# Side-chain replacements in a minibinder for a Pseudomonas phage tail assembly chaperone

The surface covered by the starting binder lay mainly in the N-terminal region of a Pseudomonas phage tail assembly chaperone, where strands, loops and short helices presented aromatic, aliphatic and charged side chains. The binder, 71 residues long, met it with two helices. All structures and outcomes below came from computational modelling and have not been verified by measurement.

Target sequence: MYFYSATNRGFYERATHGADMPPDVCEVSADEYGRLMEAPSQGRVIVPDHKGRPMVADAPGLVFEQQCAVERAWRDDMLLKACAVRDRHRDEQELSRPTTLTQERFGELMLYIQKLRDWPQSPGFPIEGQRPVAPAWLAEQP

Starting binder sequence: SIEEIIKELEKELEYAMINHQNVFNRYKYYVHKKGKKPDEEVIKEYKEIIKKYYKLIKILQKILKILKKLQ

Folding the sequences together gives this model.
């Protein structure tokens, strides 16, 4: 059982929100929800009709596609910078020199790199506020 | 001006609503994906994001309601 709010243009369910839902929700069966959300993907949005019930709109989701492109570009840029720091550390190890990063910091860097590579598959993608967070010390690197 | 602020907040509200709807749908697709048991940490992340957008939508609606009364 799903619930739809015309005011918030969104779906809700008890498993996530409990009783904390917009006051204008209407009930939407699982079958109706599935039908609404099986329409061709990107560019489709759900909007309220004149009765406050959910319907599919053909208006393109250009903002969503642009958000995805921006987030991939950001990830690629951050990955390039993080990998340069990783490569420097590995070069220092290969030359048997004192490394600029501690072992602990190198581990944090490698974890961050992994999160960057996985960003497009993560639940937070393409939401800017959900980006992988760089180690604070990384900004100190040339 | 108040009118410019209202327009900017209406854009932010539209983005928040679109993102909430999209992430809700991705969550349901993920948990109903055939042949795989959902990861509880991924479920937790989805729910937290969904709840954050709901809170953001409520805040933006309250602010817009106040600003529109001032016009």

Each design was made from, and compared with, the best one so far, called the baseline. All replacements were in the binder.

## Design 1: p.Glu45Asp/p.Tyr54Met

On binder helix 2, Glu45 rested against target Pro123, and Tyr54 lay among target Tyr12, His17, Asp20, Met21 and Pro22. Predicted affinity fell sharply, and the complex could not be modelled reliably. Methionine may have filled the tyrosine's broad site poorly, although the two replacements were not separated.

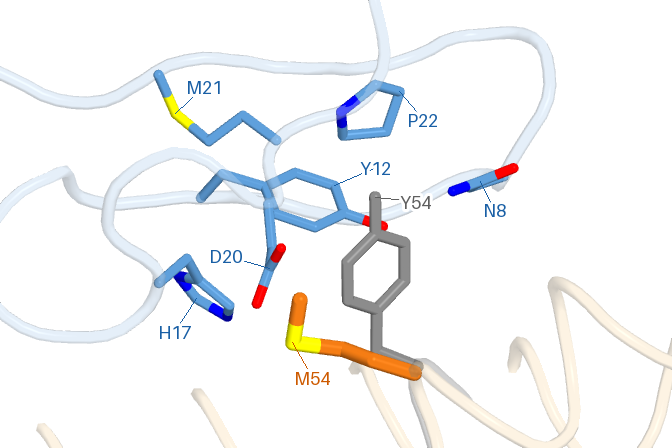
The p.Tyr54Met site with target Tyr12, His17, Asp20, Met21 and Pro22, showing the old side chain in gray, the new in orange and target residues in blue. These views use one predicted model apiece and draw its polar contacts as dashes; a bond that most other predictions lack is treated as absent in the text.

## Design 2: p.Lys51Ser

Lys51, also on helix 2, leaned on target Thr16. The design scored far below the baseline and had no dependable placement on the target. Serine lacks lysine's reach and charge, either of which may have mattered, but this small contact hardly explained so large a loss.

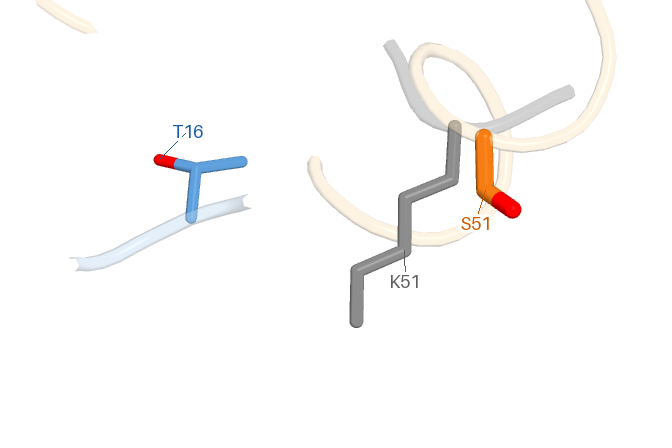
The p.Lys51Ser site beside target Thr16.

## Design 3: p.Gln21Glu/p.Lys51Ile

Gln21, on helix 1, hydrogen-bonded to the target backbone at Arg9 and Ile46 and touched the latter residue, while Lys51 met target Thr16. Computed binding went down steeply, leaving the binder's position uncertain. Glutamate may have brought an unwelcome charge to a partly nonpolar site, or branched isoleucine may have substituted poorly for lysine.

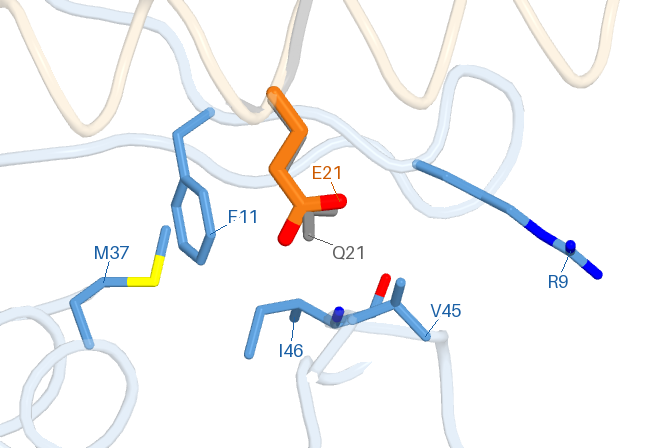
The p.Gln21Glu site, overlaid on the baseline pose, with target Arg9, Phe11, Met37 and Ile46.

## Design 4: p.Ile57Tyr

Ile57 of helix 2 sat against Asn8 in a target loop. This design was expected to be a weaker binder. No trustworthy pose emerged, so crowding by the larger ring remained only a possible cause.

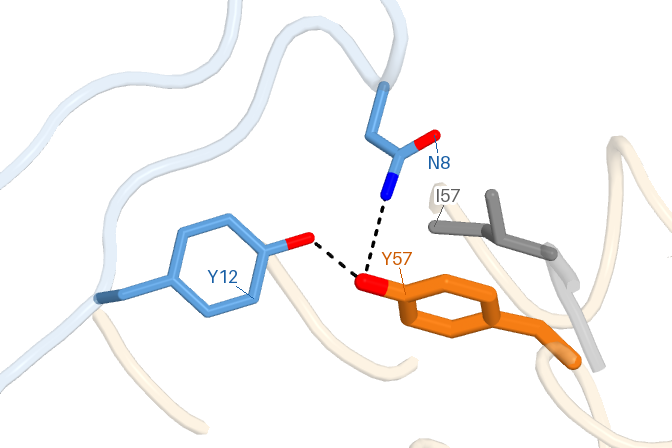
The p.Ile57Tyr site with target Asn8 and Tyr12.

## Design 5: p.Ile49Thr/p.Ile50Val

On helix 2, Ile49 contacted target Pro123 and Gln130, and Ile50 only grazed target Thr16 and His17. The design ranked about level with the baseline, which was kept. Thr49 had no lasting partner, whereas Val50 settled against Thr16. The binder also lost contacts with target Val63, Arg9 and Asn8, suggesting that these were dispensable or offset.

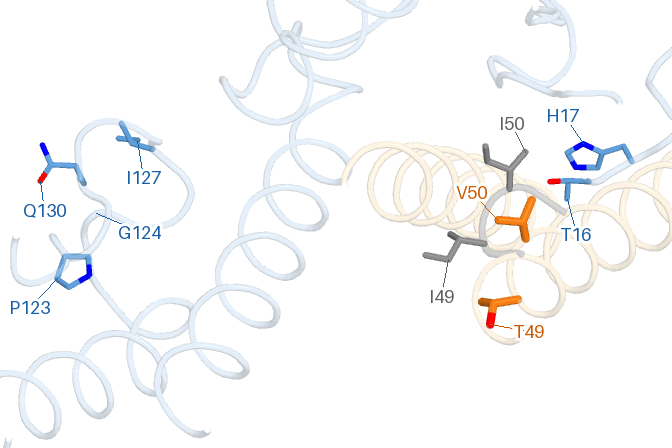
The p.Ile49Thr/p.Ile50Val sites with target Thr16, His17, Pro123 and Gln130.

## Design 6: p.Gln21His/p.Glu45Asp

Gln21 bonded to the backbone of target Arg9 and Ile46, and Glu45 touched target Pro123. Predicted affinity was essentially unchanged, and neither replacement was retained. His21 lay against target Phe11 and Ile46, so ring packing may have compensated for the lost hydrogen bonds. Asp45 made no consistent contact, and its tolerance here pointed to p.Tyr54Met as the likelier problem in design 1.

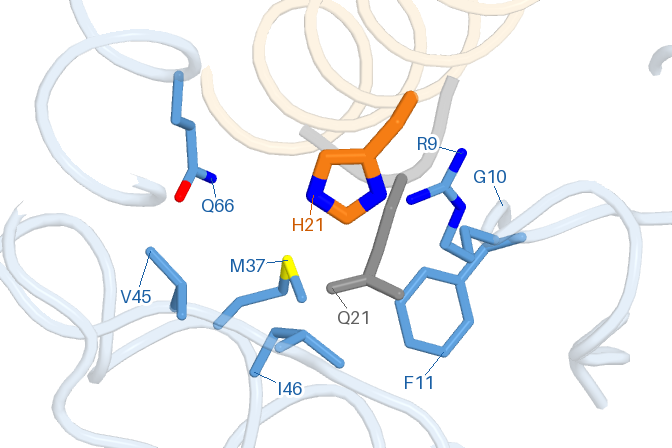
The p.Gln21His site with target Arg9, Phe11, Met37 and Ile46.

## Design 7: p.Ile49Val/p.Ile57Leu

Ile49 lay on target Pro123 and Gln130, and Ile57 on target Asn8. Computed binding held steady, leaving the baseline in place. Val49 lost its hold on the target and Leu57 just brushed Asn8, while binder His20, Phe24 and Ile50 gained contact with target His17. Neither original contact seemed essential, which favored bulk as the explanation for design 4.

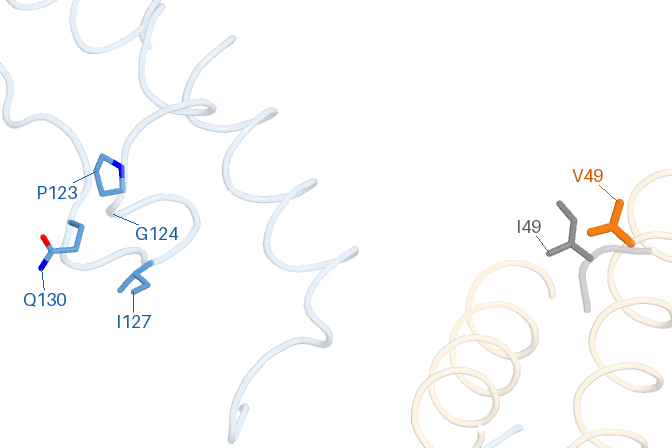
The p.Ile49Val site with target Pro123, Ile127 and Gln130.

## Design 8: p.Lys28Asn/p.Ile57Tyr

Lys28 of helix 1 lay across target Tyr2, Glu13 and Tyr33 and formed a salt bridge with Glu13, while Ile57 touched target Asn8. The pair ranked far worse and gave no credible complex. Tyr57 alone had already been unfavorable, and the short asparagine may have added to the loss by covering the target's aromatic rings poorly.

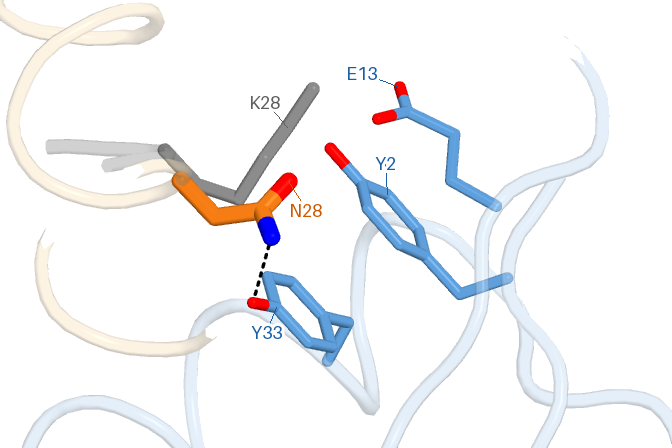
The p.Lys28Asn site with target Tyr2, Glu13 and Tyr33.

## Design 9: p.Met17Ile

Met17, on helix 1, contacted target Asn8. The design scored alongside the baseline and was not adopted. Ile17 touched both Asn8 and Arg9 of the target. Elsewhere, contacts formed with target His17 and lapsed with Val63 and Thr16, and binder Ile57 left Asn8, so gains and losses may have cancelled.

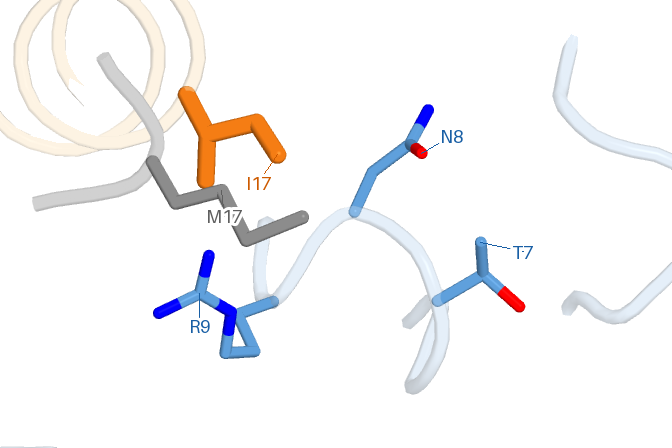
The p.Met17Ile site with target Thr7, Asn8 and Arg9.

## Design 10: p.Asn25His/p.His32Arg

On helix 1, Asn25 hydrogen-bonded to target Tyr33 and touched Met37, whereas His32 scarcely reached target Tyr2. Predicted affinity rose, and this design became the baseline. His25 kept the hydrogen bond and packed against target Phe11, Tyr33 and Pro40. Arg32 formed a salt bridge with target Glu38 and, like binder Tyr29, now lay on Met37. Fuller coverage of this helical patch probably helped, though neither replacement could be credited alone.

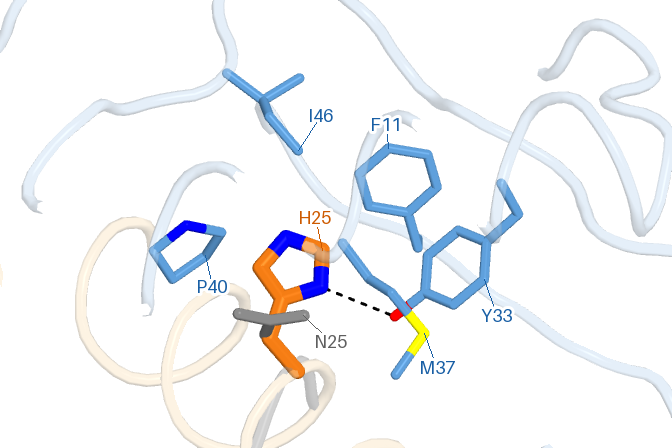
The p.Asn25His site with target Phe11, Tyr33, Met37 and Pro40.

## Design 11: p.Tyr30Ile/p.Arg32Leu

Tyr30 of helix 1 had no regular target partner, while Arg32 rested on target Met37 and paired with Glu38. The design was expected to bind about as well as the baseline, which stood. Ile30 stayed clear of the target, and Leu32 kept only the Met37 contact, implying that the salt bridge contributed little.

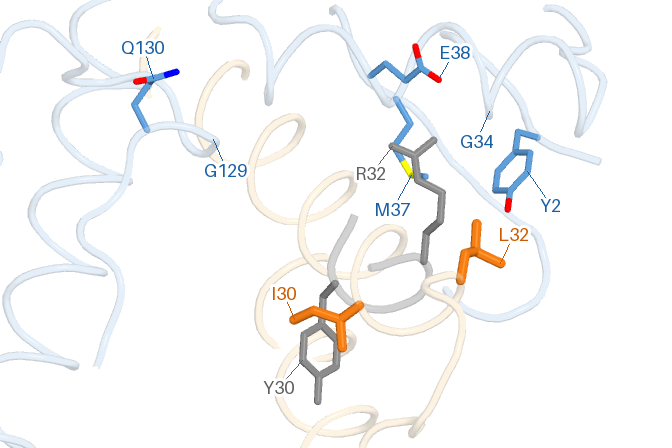
The p.Tyr30Ile/p.Arg32Leu sites with target Tyr2, Met37, Glu38 and Gln130.

## Design 12: p.Gln21Phe/p.Lys28His

In the baseline, Gln21 hydrogen-bonded to the backbone of target Arg9, and Lys28 touched target Tyr2, Tyr33 and Met37 and paired with Glu13. Computed binding went up, and both replacements were carried forward.

The binder shifted, with Phe21 nestled among target Phe11, Met37, Pro40 and Ile46, and His28 against Tyr33 and Met37. Binder Glu14 gained a salt bridge with target Arg9, and Ile18 reached target Gln66. His25 exchanged its contacts with Phe11 and Tyr33 for a hydrogen bond to the Met37 backbone. Burying a phenyl ring in this hydrophobic pocket was a plausible source of the gain, but His28 and the shift may have contributed.

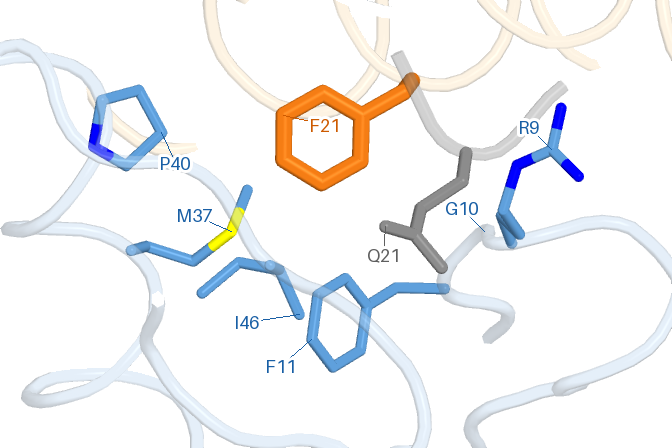
The p.Gln21Phe site with target Phe11, Met37, Pro40 and Ile46.

## Design 13: p.Glu14Leu/p.Arg26Glu

On helix 1, Glu14 paired with target Arg9 and touched Gln66. Arg26 paired with target Glu128 but also lay near the positive Arg131. The ranking barely moved, so the baseline remained. Neither new side chain engaged the target consistently, and binder Ile50 left target Thr16. The salt bridges may have been worth little, or relief of repulsion may have offset their loss.

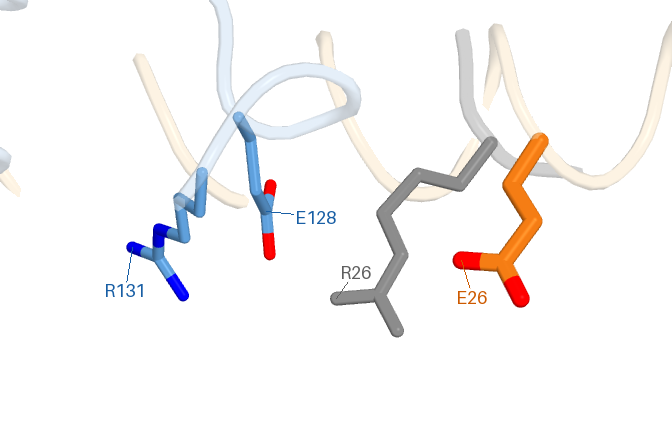
The p.Arg26Glu site with target Glu128 and Arg131.

## Design 14: p.Lys47Arg

Lys47 of helix 2 hydrogen-bonded to the backbone of target Ala15 and touched Thr16. The design was expected to be a stronger binder and took over as the baseline. Arg47 packed against both residues without that hydrogen bond, and binder Tyr27 gained contact with target Glu13. Arginine's broad, flat end may have covered this short target helix better while preserving the charge.

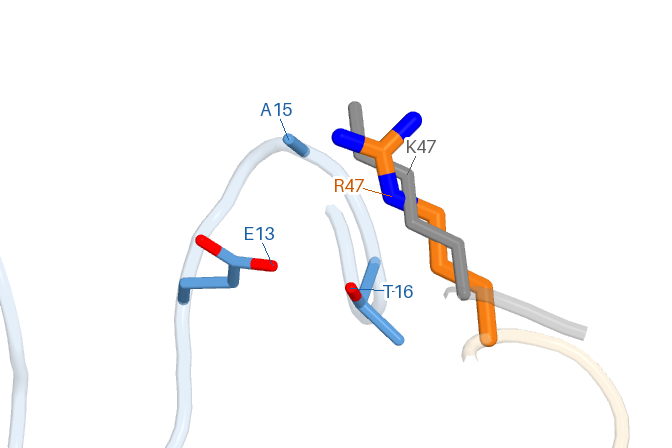
The p.Lys47Arg site with target Glu13, Ala15 and Thr16.

## Design 15: p.Tyr15Ile/p.Ile49Thr

By this stage, neither Tyr15 on helix 1 nor Ile49 on helix 2 regularly touched the target. Predicted affinity stayed about the same, and the pair was set aside. The new residues were equally unengaged, as suited positions outside the interface. Binder Tyr27 stopped packing against target Glu13 at no evident cost.

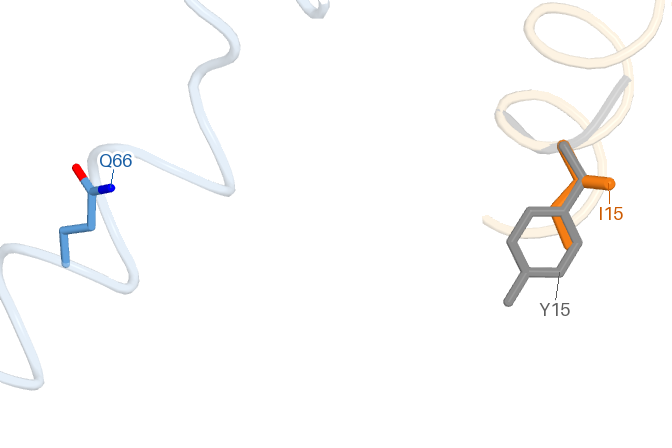
The p.Tyr15Ile site with target Gln66.

## Design 16: p.Lys51Arg

Lys51 still leaned on target Thr16. The design scored about even with the baseline and did not displace it. Arg51 kept the contact and added a hydrogen bond to the Thr16 backbone. Binder His20 and Phe24 reached target His17, but Tyr54 lost its bond to the target Met21 backbone and Tyr27 its packing on Glu13. Together with designs 2 and 3, this suggested a preference for a long, positive side chain.

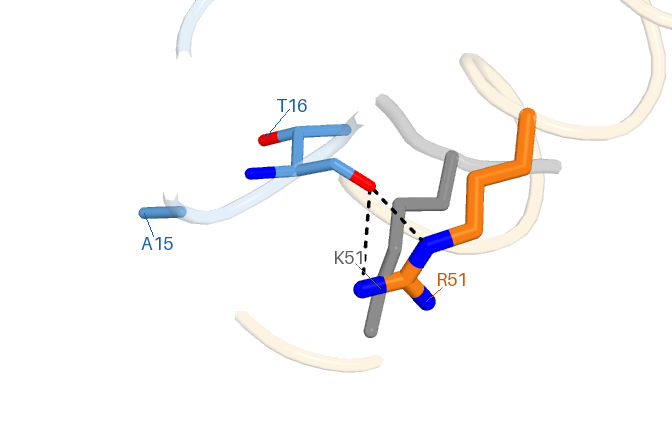
The p.Lys51Arg site with target Ala15 and Thr16.

## Design 17: p.Tyr29Trp/p.Tyr54Lys

Tyr29 of helix 1 hydrogen-bonded to target Ser41 and the Met37 backbone. Tyr54 occupied the site formed by target Tyr12, His17, Asp20, Met21 and Pro22 and bonded to the Met21 backbone. Predicted affinity fell a long way, and no reliable arrangement was found. Tryptophan lacks tyrosine's hydroxyl and lysine lacks its ring, so either could have been responsible, although the result echoed the loss of Tyr54 in design 1.

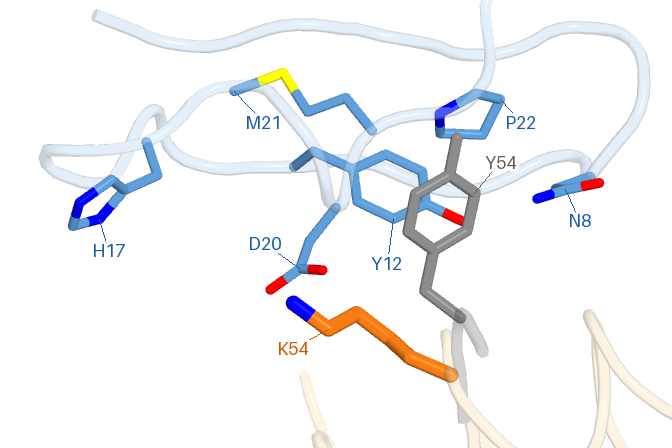
The p.Tyr54Lys site with target Tyr12, His17, Asp20, Met21 and Pro22.

## Design 18: p.Met17Lys/p.Arg26Glu

Met17 touched target Asn8, and Arg26 sat near the like charge of target Arg131. Computed binding showed no clear change, and the baseline was kept. Lys17 retained the Asn8 contact and hydrogen-bonded to the backbone of target Thr7, but approached the positive Arg9. Glu26 found no stable partner. One repulsion may simply have been traded for another.

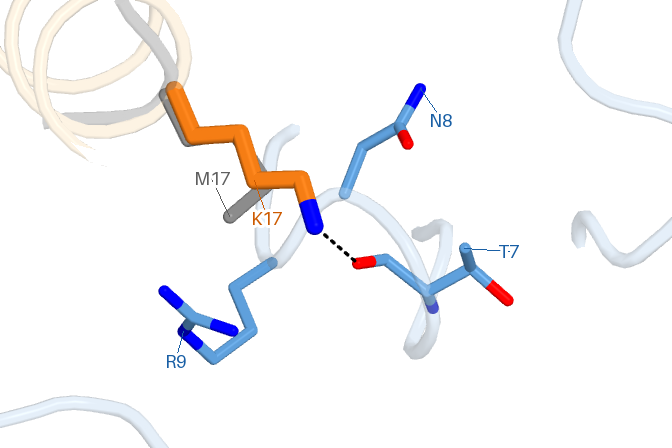
The p.Met17Lys site with target Thr7, Asn8 and Arg9.

## The final design

Design 14 was the best overall, carrying p.Gln21Phe/p.Asn25His/p.Lys28His/p.His32Arg/p.Lys47Arg. It ranked far better than the starting binder, and its interface was modelled with confidence.

Final binder sequence: SIEEIIKELEKELEYAMINHFNVFHRYHYYVRKKGKKPDEEVIKEYREIIKKYYKLIKILQKILKILKKLQ

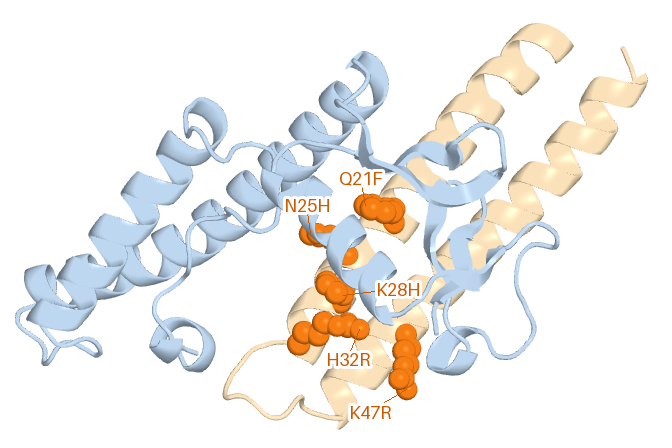
The final complex, with the target in pale blue, the binder in pale orange and side chains that differ from the start as orange spheres.

## What the target wanted from a binder

On binder helix 1, the predictions favored rings against the target's aromatic and nonpolar surface. Phe21 filled the pocket of target Phe11, Met37, Pro40 and Ile46, while binder Phe24, never varied, covered target Tyr2, Phe11, Tyr12, Glu13 and Tyr33. His25 and His28 flanked target Met37, and Tyr29 bonded to its backbone and to Ser41. The gains on this helix came from paired replacements, so individual contributions remained uncertain.

On helix 2, the predictions favored arginine at 47 against target Ala15 and Thr16, lysine or arginine at 51 beside Thr16, and tyrosine at 54 between target Tyr12 and Pro22. Binder Lys58 and Gln61 supplied untested polar links to target Asp20 and Asn8. Positions 14, 15, 17, 26, 30, 32, 45, 49 and 50 tolerated the alternatives in designs that ranked level, and individual salt bridges seemed less important than packing.

The clearest replacements to avoid were serine at 51 and tyrosine at 57, each unfavorable alone. Glutamate at 21, asparagine at 28, tryptophan at 29, isoleucine at 51 and methionine or lysine at 54 were also suspect, although each appeared only within a pair predicted to bind far more weakly.